The target is the histidine biosynthesis bifunctional protein HisIE, possibly a single domain of it.

Target sequence: MSHSTDKEHLEEGSKLRLDYSKLKQVGTAQKNVLPVVVQDAVTREVLIMCYANRLALEKSIETRIATFWSTSRNELWVKGATSGDLLRVEEIRVNCEQNSVLYLVTPLGQGACHTKGSDHRSRKSCYYRRIDETGELGFLR

Starting binder sequence: MKRDLMSKENYKKFKKMSGVTAEYFMKKDGLSEEEALERIAEVMDLEAKAKGITLDEFIDLQDKNIKKRKQ

Folding the sequences together gives this model.
Amino acid sequence: MSHSTDKEHLEEGSKLRLDYSKLKQVGTAQKNVLPVVVQDAVTREVLIMCYANRLALEKSIETRIATFWSTSRNELWVKGATSGDLLRVEEIRVNCEQNSVLYLVTPLGQGACHTKGSDHRSRKSCYYRRIDETGELGFLR
Amino acid sequence: MKRDLMSKENYKKFKKMSGVTAEYFMKKDGLSEEEALERIAEVMDLEAKAKGITLDEFIDLQDKNIKKRKQ
């Protein structure tokens, strides 16, 4: 089995491979989290969706550096701490039932996604592919 | 306070890698350089703890990663 191409096919391919089991994984973690939509404060482009528990939200408010909870690693996660591509939190909004939040951010480095585009720079948004009329993936420019 | 968790050598590396972010916080939030750097260090220490390493070790890793990205 070639593991070196599985991640590339998932992140760079045109075959639709949605993981419908994600919410079961989150529920199994038992960590009282809510979804966080991350949006560019100026362009209003949606960059990524993450999760936060109370601690992650409190740190985001206190530091103005976007902080999340990794449901797969079960730990605090600071987006960009390893790469230096931190997201400065300009504003946090809540939805009507207070069960999701919106971080309006300023990216302080390259893009918000760990994947790289054809220019070898981090993609600005993790939503760089669309589902087309045939049910396959097309790349956005 | 978080600066005390780093060697003098690694604190210099930390300041260099954090300069753009620190300047943004200084301008946007009116923080002193020391306050901005402390905030950044706090966040990096959270990630270091999640990885099971010290802040000093984390800074060393970050410096090496940045050098690789510059070729």
């Amino acid at each position: 089995m070639s593991h070196s191409t599985d991640k590339e096919h998932l992140e760079e391919g045109s075959k639709l491979r949605l993981d419908y089991s994600k919410l079961k994984q989150v529920g199994t973690a038992q960590k009282n989290v809510l979804p966080v939509v991350v949006q560019d404060a100026v362009t209003r482009e949606v960059l990524i969706m993450c999760y936060a528990n109370r601690l992650a939200l409190e740190k985001s408010i206190e530091t103005r550096i976007a902080t999340f909870w990794s449901t797969s690693r079960n730990e605090l996660w600071v987006k960009g701490a390893t790469s230096g591509d931190l997201l400065r939190v300009e504003e946090i909004r809540v939805n009507c039932e207070q069960n999701s939040v919106l971080y309006l951010v300023t990216p302080l480095g390259q893009g918000a996604c760990h994947t790289k585009g054809s220019d070898h720079r981090s993609r600005k948004s993790c939503y760089y592919r669309r589902i087309d009329e045939t049910g396959e993936l097309g790349f956005l420019r | 306070m978080k600066r005390d968790l780093m060697s003098k050598e690694n604190y210099k590396k930390f300041k260099k890698m954090s300069g753009v972010t620190a300047e943004y916080f200084m301008k946007k939030d009116g923080l002193s350089e020391e306050e901005a750097l402390e905030r950044i260090a706090e966040v990096m220490d959270l990630e270091a703890k999640a990885k099971g390493i010290t802040l000093d070790e984390f800074i060393d890793l970050q410096d090496k990663n940045i050098k690789k990205r510059k070729q």

All complexes were modelled, and the binding outcomes drawn from them are predictions rather than measurements.

## Mutant 1

The Ala50Asp variant was predicted to bind about as well as the starting design. The mutation put a carboxylate in place of a methyl group in the binder's second helix. Neither sequence could be placed reliably on the target, so no contacts could be compared, and the starting design remained the running best.

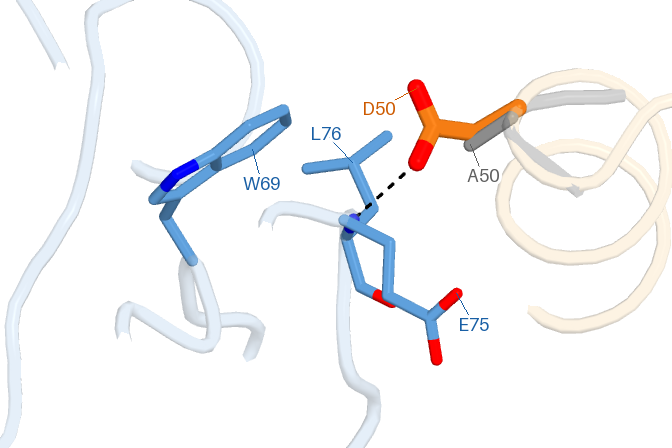
Ala50Asp near target Trp69, Glu75 and Leu76, with the old binder laid onto the new pose (old side chain gray, new one orange, target residues blue). Each close-up shows one of several predicted models, with close polar atoms joined by dashes; a bond that most other predictions lack is treated as absent in the text.

## Mutant 2

Phe58Met, in the third helix, yielded a far tighter predicted binder. The complex now had a well-defined arrangement, with Met58 resting against target Ala81 and Thr82. A flexible, unbranched side chain may fit these small loop residues more readily than a rigid ring. This mutant became the running best.

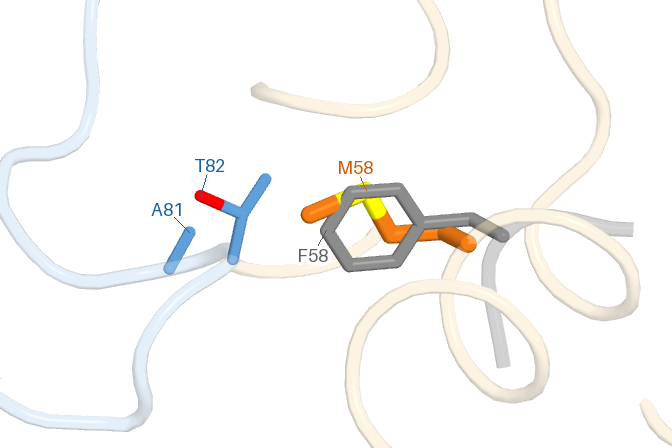
Phe58Met beside target Ala81 and Thr82.

## Mutant 3

Leu61Ile, also in the third helix, made no appreciable difference to predicted binding. Leu61 had only grazed target Thr82, whereas isoleucine packed against it. The closer contact between similar residues brought no evident benefit, and leucine was retained.

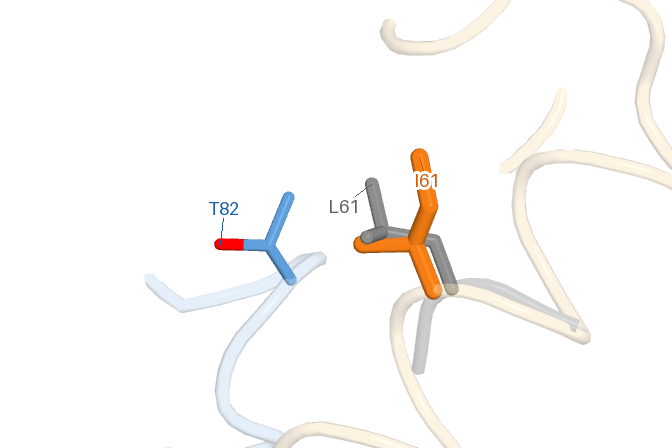
Leu61Ile beside target Thr82.

## Mutant 4

With Thr21Glu/Glu42Arg/Glu47Asp/Ala50Met, recognition of the target was expected to deteriorate sharply. In the running best, Thr21 of the first helix lay against target Leu108. In the second helix, Glu42 sat near the like charge of target Glu62, Glu47 hydrogen-bonded to the target's Val78 backbone and packed against Val78 and Ala81, and Ala50 touched target Glu75 and Leu76.

The mutant had no dependable binding mode. The shorter aspartate might have failed to reach the backbone, or methionine might have crowded the space used by alanine, but the four mutations could not be separated. All were discarded.

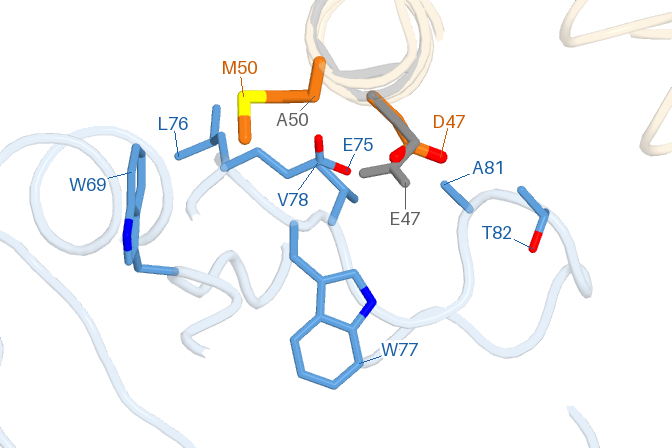
Glu47Asp and Ala50Met near target Glu75, Leu76, Val78 and Ala81, with the mutant laid onto the earlier design's pose.

## Mutant 5

Modelled with the target, the Arg39Ile/Leu46Ile variant appeared to be a stronger binder. Both positions lie in the second helix. Ile39 kept the packing against target Thr63 but gave up the arginine's hydrogen bond to that residue's backbone. Ile46 preserved contacts with target Lys59 and Leu76 and also reached Val78, while binder Glu42 gained a salt bridge to Lys59. Fuller hydrophobic packing and the new charge pair plausibly outweighed the lost bond, although neither mutation could be credited alone. Both were carried forward.

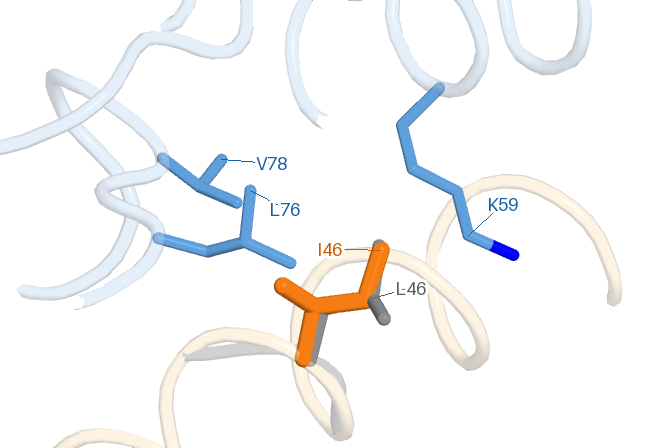
Leu46Ile among target Lys59, Leu76 and Val78.

## Mutant 6

The Phe25Gln/Ile39Tyr variant was judged much less able to bind in the model. Phe25, in the first helix, had packed against target Arg64, Ile65 and Arg88, and Ile39 against target Thr63. After mutation, the binder's position became uncertain. Glutamine lacks the flat nonpolar face that can cover an isoleucine and the stems of arginines, and tyrosine may have been too bulky at position 39. The pair was dropped.

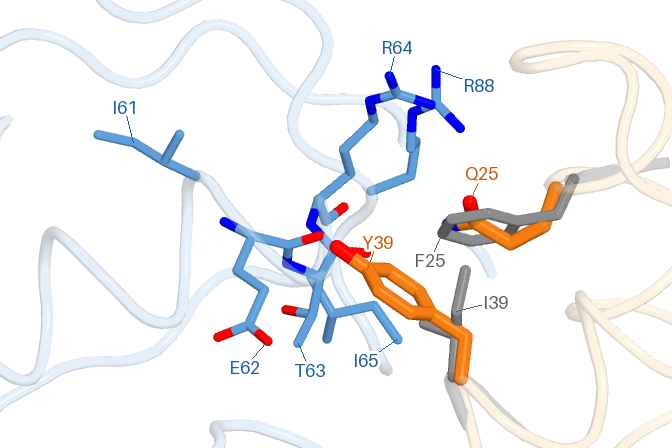
Phe25Gln and Ile39Tyr near target Thr63, Arg64, Ile65 and Arg88, with the mutant laid onto the earlier design's pose.

## Mutant 7

Glu47Tyr/Met58Leu gave a far looser computed binder. Tyr47 spread over target Trp77, Val78, Ala81 and Thr82 but lacked the glutamate's hydrogen bond to the Val78 backbone. Leu58 lost target Ala81 and scarcely reached Thr82. Binder Ile46 and Leu61 also lost their packing on target Val78 and Thr82, respectively, and binder Lys51 came near the like charge of target Arg73. The ring's broader contact apparently did not compensate, and neither mutation was kept.

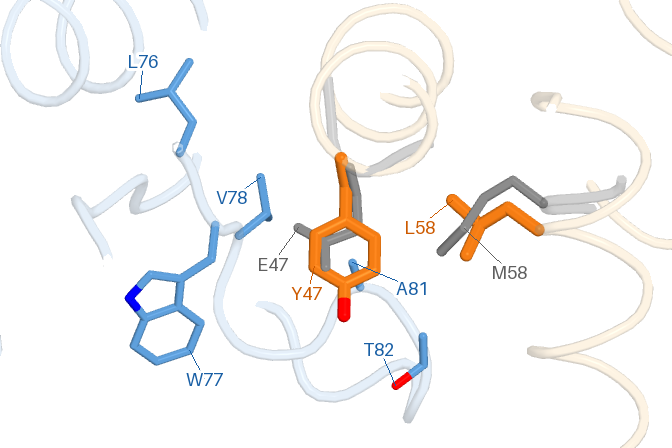
Glu47Tyr and Met58Leu near target Trp77, Val78, Ala81 and Thr82.

## Mutant 8

Met44Lys/Glu47Pro/Ile66Asp/Arg69Leu probably impaired binding, according to the prediction. In the second helix, Lys44 exchanged packing on target Ala81 for a hydrogen bond to its backbone. Pro47, a residue poorly suited to helices, still touched Ala81 but made no bond to target Val78.

In the third helix, Ile66 had brushed target Ser83. Arg69 had formed a salt bridge with target Asp85, a hydrogen bond with Ser122 and packing with Gln110, despite the nearby positive charge of Lys116. Neither replacement held a stable contact, and binder Ala50 and Met58 also lost their packing. The missing polar interactions were a plausible cause among several, and the running best was unchanged.

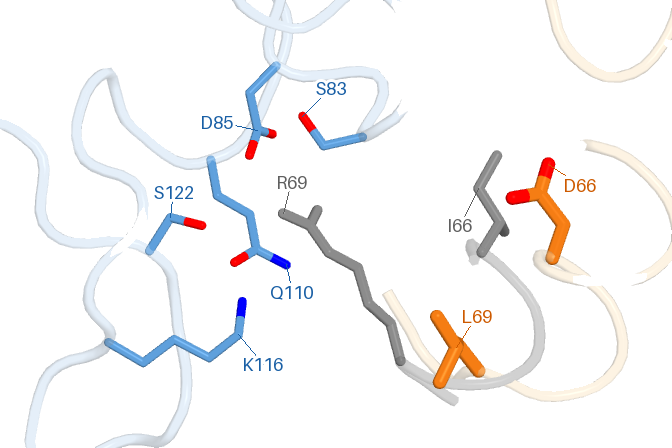
Arg69Leu and Ile66Asp near target Ser83, Asp85, Gln110, Lys116 and Ser122.

## Mutant 9

Upon introduction of Ala50Ser/Leu61Met, binding was expected to decline steeply. Ala50 had rested on target Glu75 and Leu61 on target Thr82, but neither new residue engaged the target consistently. Binder Met44 and Gln62 also lost, respectively, packing and a backbone hydrogen bond with target Ala81. These modest substitutions may have shifted how the second and third helices met the target. They were not retained.

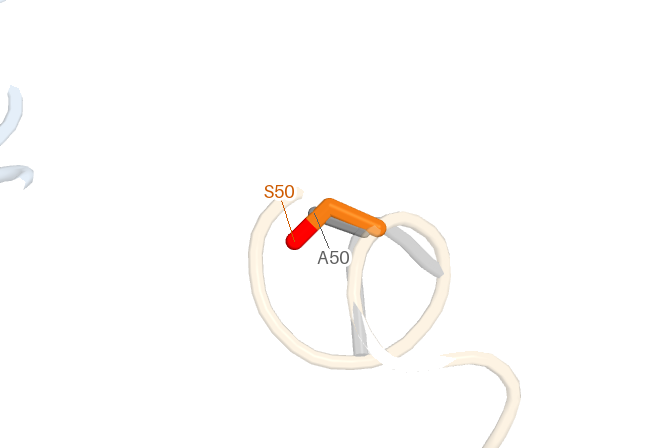
Ala50Ser, with the old binder laid onto the new pose and no target residue near enough to be drawn.

## Mutant 10

In the modelled complex, Thr21Leu/Lys28Glu/Glu47Val/Ala50Gln appeared to weaken binding greatly. Lys28, in the first helix, had only skimmed target Arg88 and Glu90. Binder Thr21, Glu47 and Ala50 had engaged target Leu108, Val78 and Ala81, and Glu75, respectively. No reliable pose remained. Valine has no polar group to replace the glutamate's, and the side chains at 21 and 50 grew larger, but the loss could not be assigned to one site. The set was rejected.

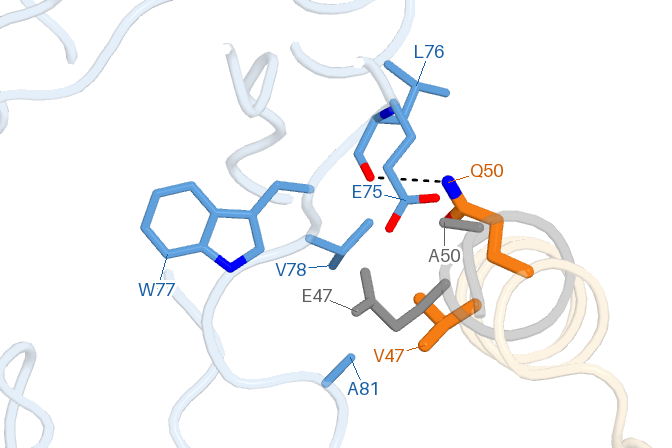
Glu47Val and Ala50Gln near target Glu75, Leu76, Trp77, Val78 and Ala81.

## Mutant 11

The Leu61Ile variant, now made in the background carrying Ile39 and Ile46, was predicted to be just as able to bind as the running best. Both residues packed against target Thr82, suggesting that either branched hydrophobic side chain served here. Leucine again stayed.

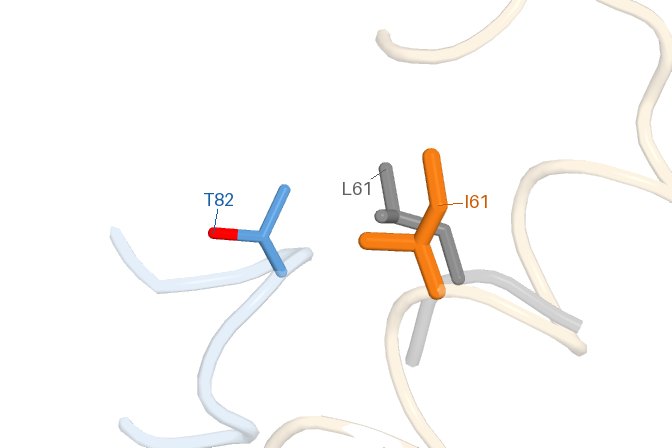
Leu61Ile next to target Thr82.

## Mutant 12

Tyr24His, in the first helix, yielded a looser predicted binder. Tyr24 had lain across target Arg88, Glu90, Thr106 and Leu108 and hydrogen-bonded to Glu90 and Thr106. Histidine kept only the packing on Thr106 and Leu108. Its smaller ring probably could not match the reach of the phenol and its hydroxyl group, and tyrosine was retained.

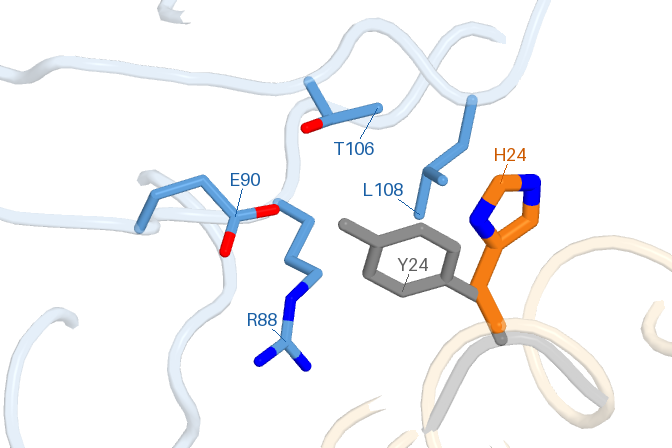
Tyr24His among target Arg88, Glu90, Thr106 and Leu108.

## Mutant 13

Met6Leu/Lys16Glu/Met17Asn/Asp60Glu was a probable improvement in computed binding. Position 6 lies in a binder loop, 16 and 17 in the first helix, and 60 in the third. None contacted the target steadily before or after mutation, so their contacts did not explain the gain. Binder Glu42 was no longer close to target Glu62, which may have relieved some repulsion. All four mutations entered the running best.

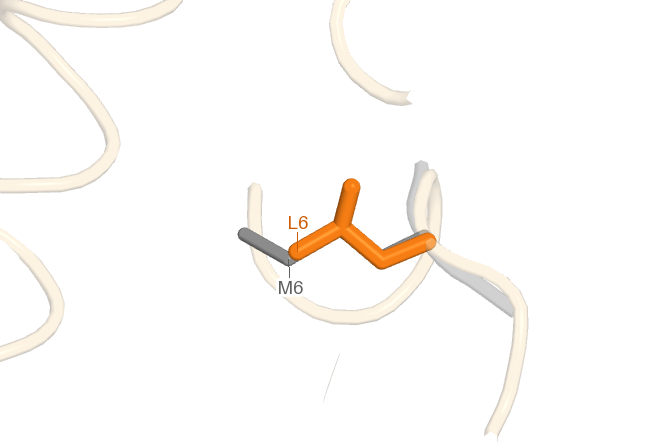
Met6Leu, with no target residue near enough to be drawn.

## Mutant 14

With Phe25Leu/Val43Glu, recognition of the target was predicted to suffer severely. Val43, in the second helix, had nestled among target Thr63, Ile65 and Val78, while Phe25 covered target Arg64, Ile65 and Arg88. The mutant could not be positioned with confidence. Burying a carboxylate in a largely nonpolar patch is usually costly, and leucine offers less surface than phenylalanine, so either change may have contributed. Both were discarded.

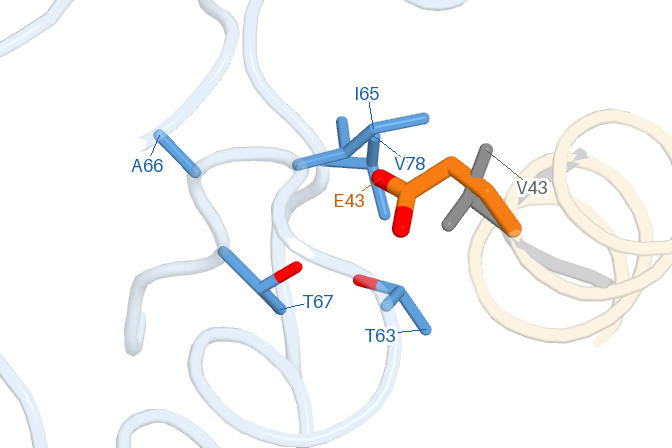
Val43Glu near target Thr63, Ile65 and Val78, with the mutant laid onto the earlier design's pose.

## Mutant 15

Modelled in complex, the Met58Tyr variant seemed a much weaker binder. Tyrosine replaced the methionine's packing on target Ala81 and Thr82 with hydrogen bonds to Thr82, including its backbone. Binder Gln62 and Arg69 gained packing on target Thr82 and Ser83, respectively, but binder Leu61 lost its contact with Thr82. As with the original phenylalanine, a rigid ring probably fitted this loop poorly, and the new bonds did not make up for it. Methionine was kept.

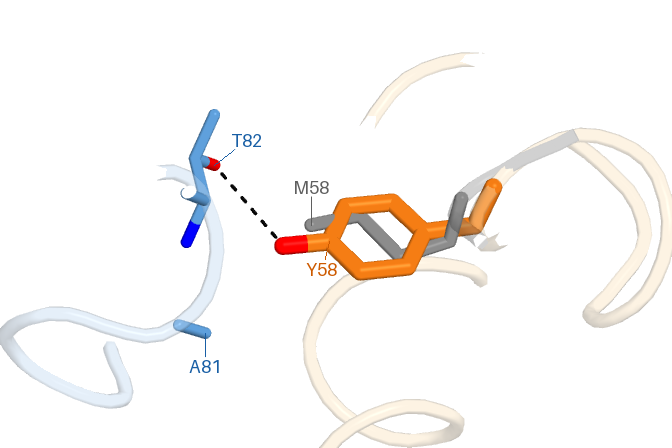
Met58Tyr beside target Ala81 and Thr82.

## Mutant 16

The Glu47Val/Arg69Lys variant was predicted to be less able to bind. Val47 still packed against target Val78 and Ala81, but without the backbone hydrogen bond. Lys69 preserved the salt bridge to target Asp85 and no longer approached Lys116, yet lost the hydrogen bonds to Ser122 and the Ser83 backbone and the packing on Gln110. A single amine presumably could not serve as many partners as a guanidinium group.

Binder Asn65 gained a hydrogen bond to the target's Thr82 backbone and binder Ile66 packed on Ser83, while binder Ile46 and Leu61 lost contact with target Val78 and Thr82, respectively. Neither mutation was carried forward.

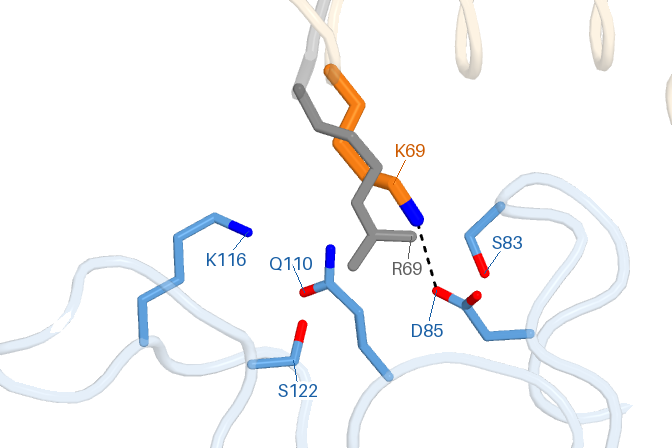
Arg69Lys near target Ser83, Asp85, Gln110, Lys116 and Ser122.

## Mutant 17

Glu47Leu alone produced a far looser predicted binder. Leucine lost the hydrogen bond and packing with target Val78 and made only glancing contact with Ala81 and Thr82. Binder Ile46 also came away from Val78, and binder Met58 from Ala81 and Thr82, although binder Gln62 gained packing on Thr82. This suggested that Glu47 helped to seat neighbouring residues as well. The missing bond was probably not the whole explanation, since the proline mutant and one valine mutant had lacked it with smaller penalties. Glutamate was retained.

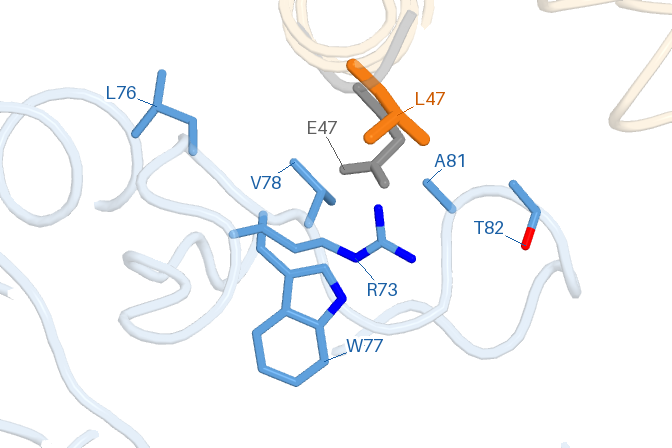
Glu47Leu near target Val78, Ala81 and Thr82.

## Final design

The best design overall was mutant 13, which carried Met6Leu/Lys16Glu/Met17Asn/Arg39Ile/Leu46Ile/Phe58Met/Asp60Glu. It had a confidently modelled interface and was predicted to bind far better than the starting design.

Final binder sequence: MKRDLLSKENYKKFKENSGVTAEYFMKKDGLSEEEALEIIAEVMDIEAKAKGITLDEMIELQDKNIKKRKQ

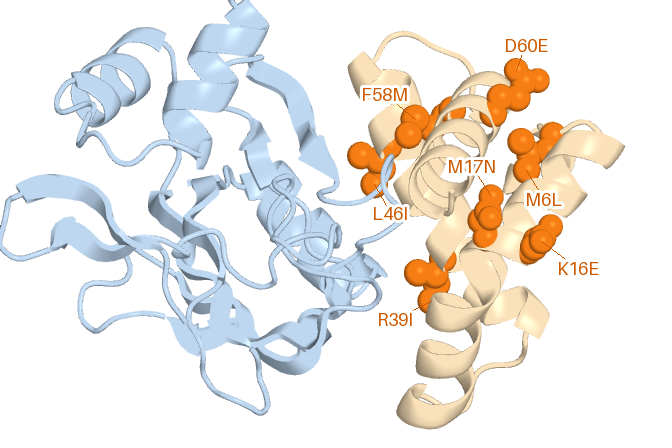
The whole final complex, with the target pale blue, the binder pale orange and side chains differing from the start shown as orange spheres.

## What the predictions favored

The predictions favored hydrophobic packing secured by well-placed polar side chains on all three binder helices. Single mutations gave the clearest evidence, supporting tyrosine at 24 to reach target Glu90 and Thr106, glutamate at 47 to bond to the target's Val78 backbone, and flexible methionine at 58 against target Ala81 and Thr82. Leucine and isoleucine were interchangeable at 61.

Combined mutations suggested, less directly, an aromatic ring at 25 over target Ile65 and its flanking arginines, branched nonpolar residues at 39, 43 and 46 facing target Thr63, Ile65, Leu76 and Val78, alanine at 50, and arginine at 69 for the loops around target Asp85. Salt bridges from binder Asp29 to target Arg88 and from binder Glu42 to target Lys59 added to the interface.

The models argued against rings at 58, a shorter ring at 24 and loss of the glutamate at 47, and more tentatively against a charge at 43. Extra contacts or hydrogen bonds were not favored when they came at the expense of the surrounding packing.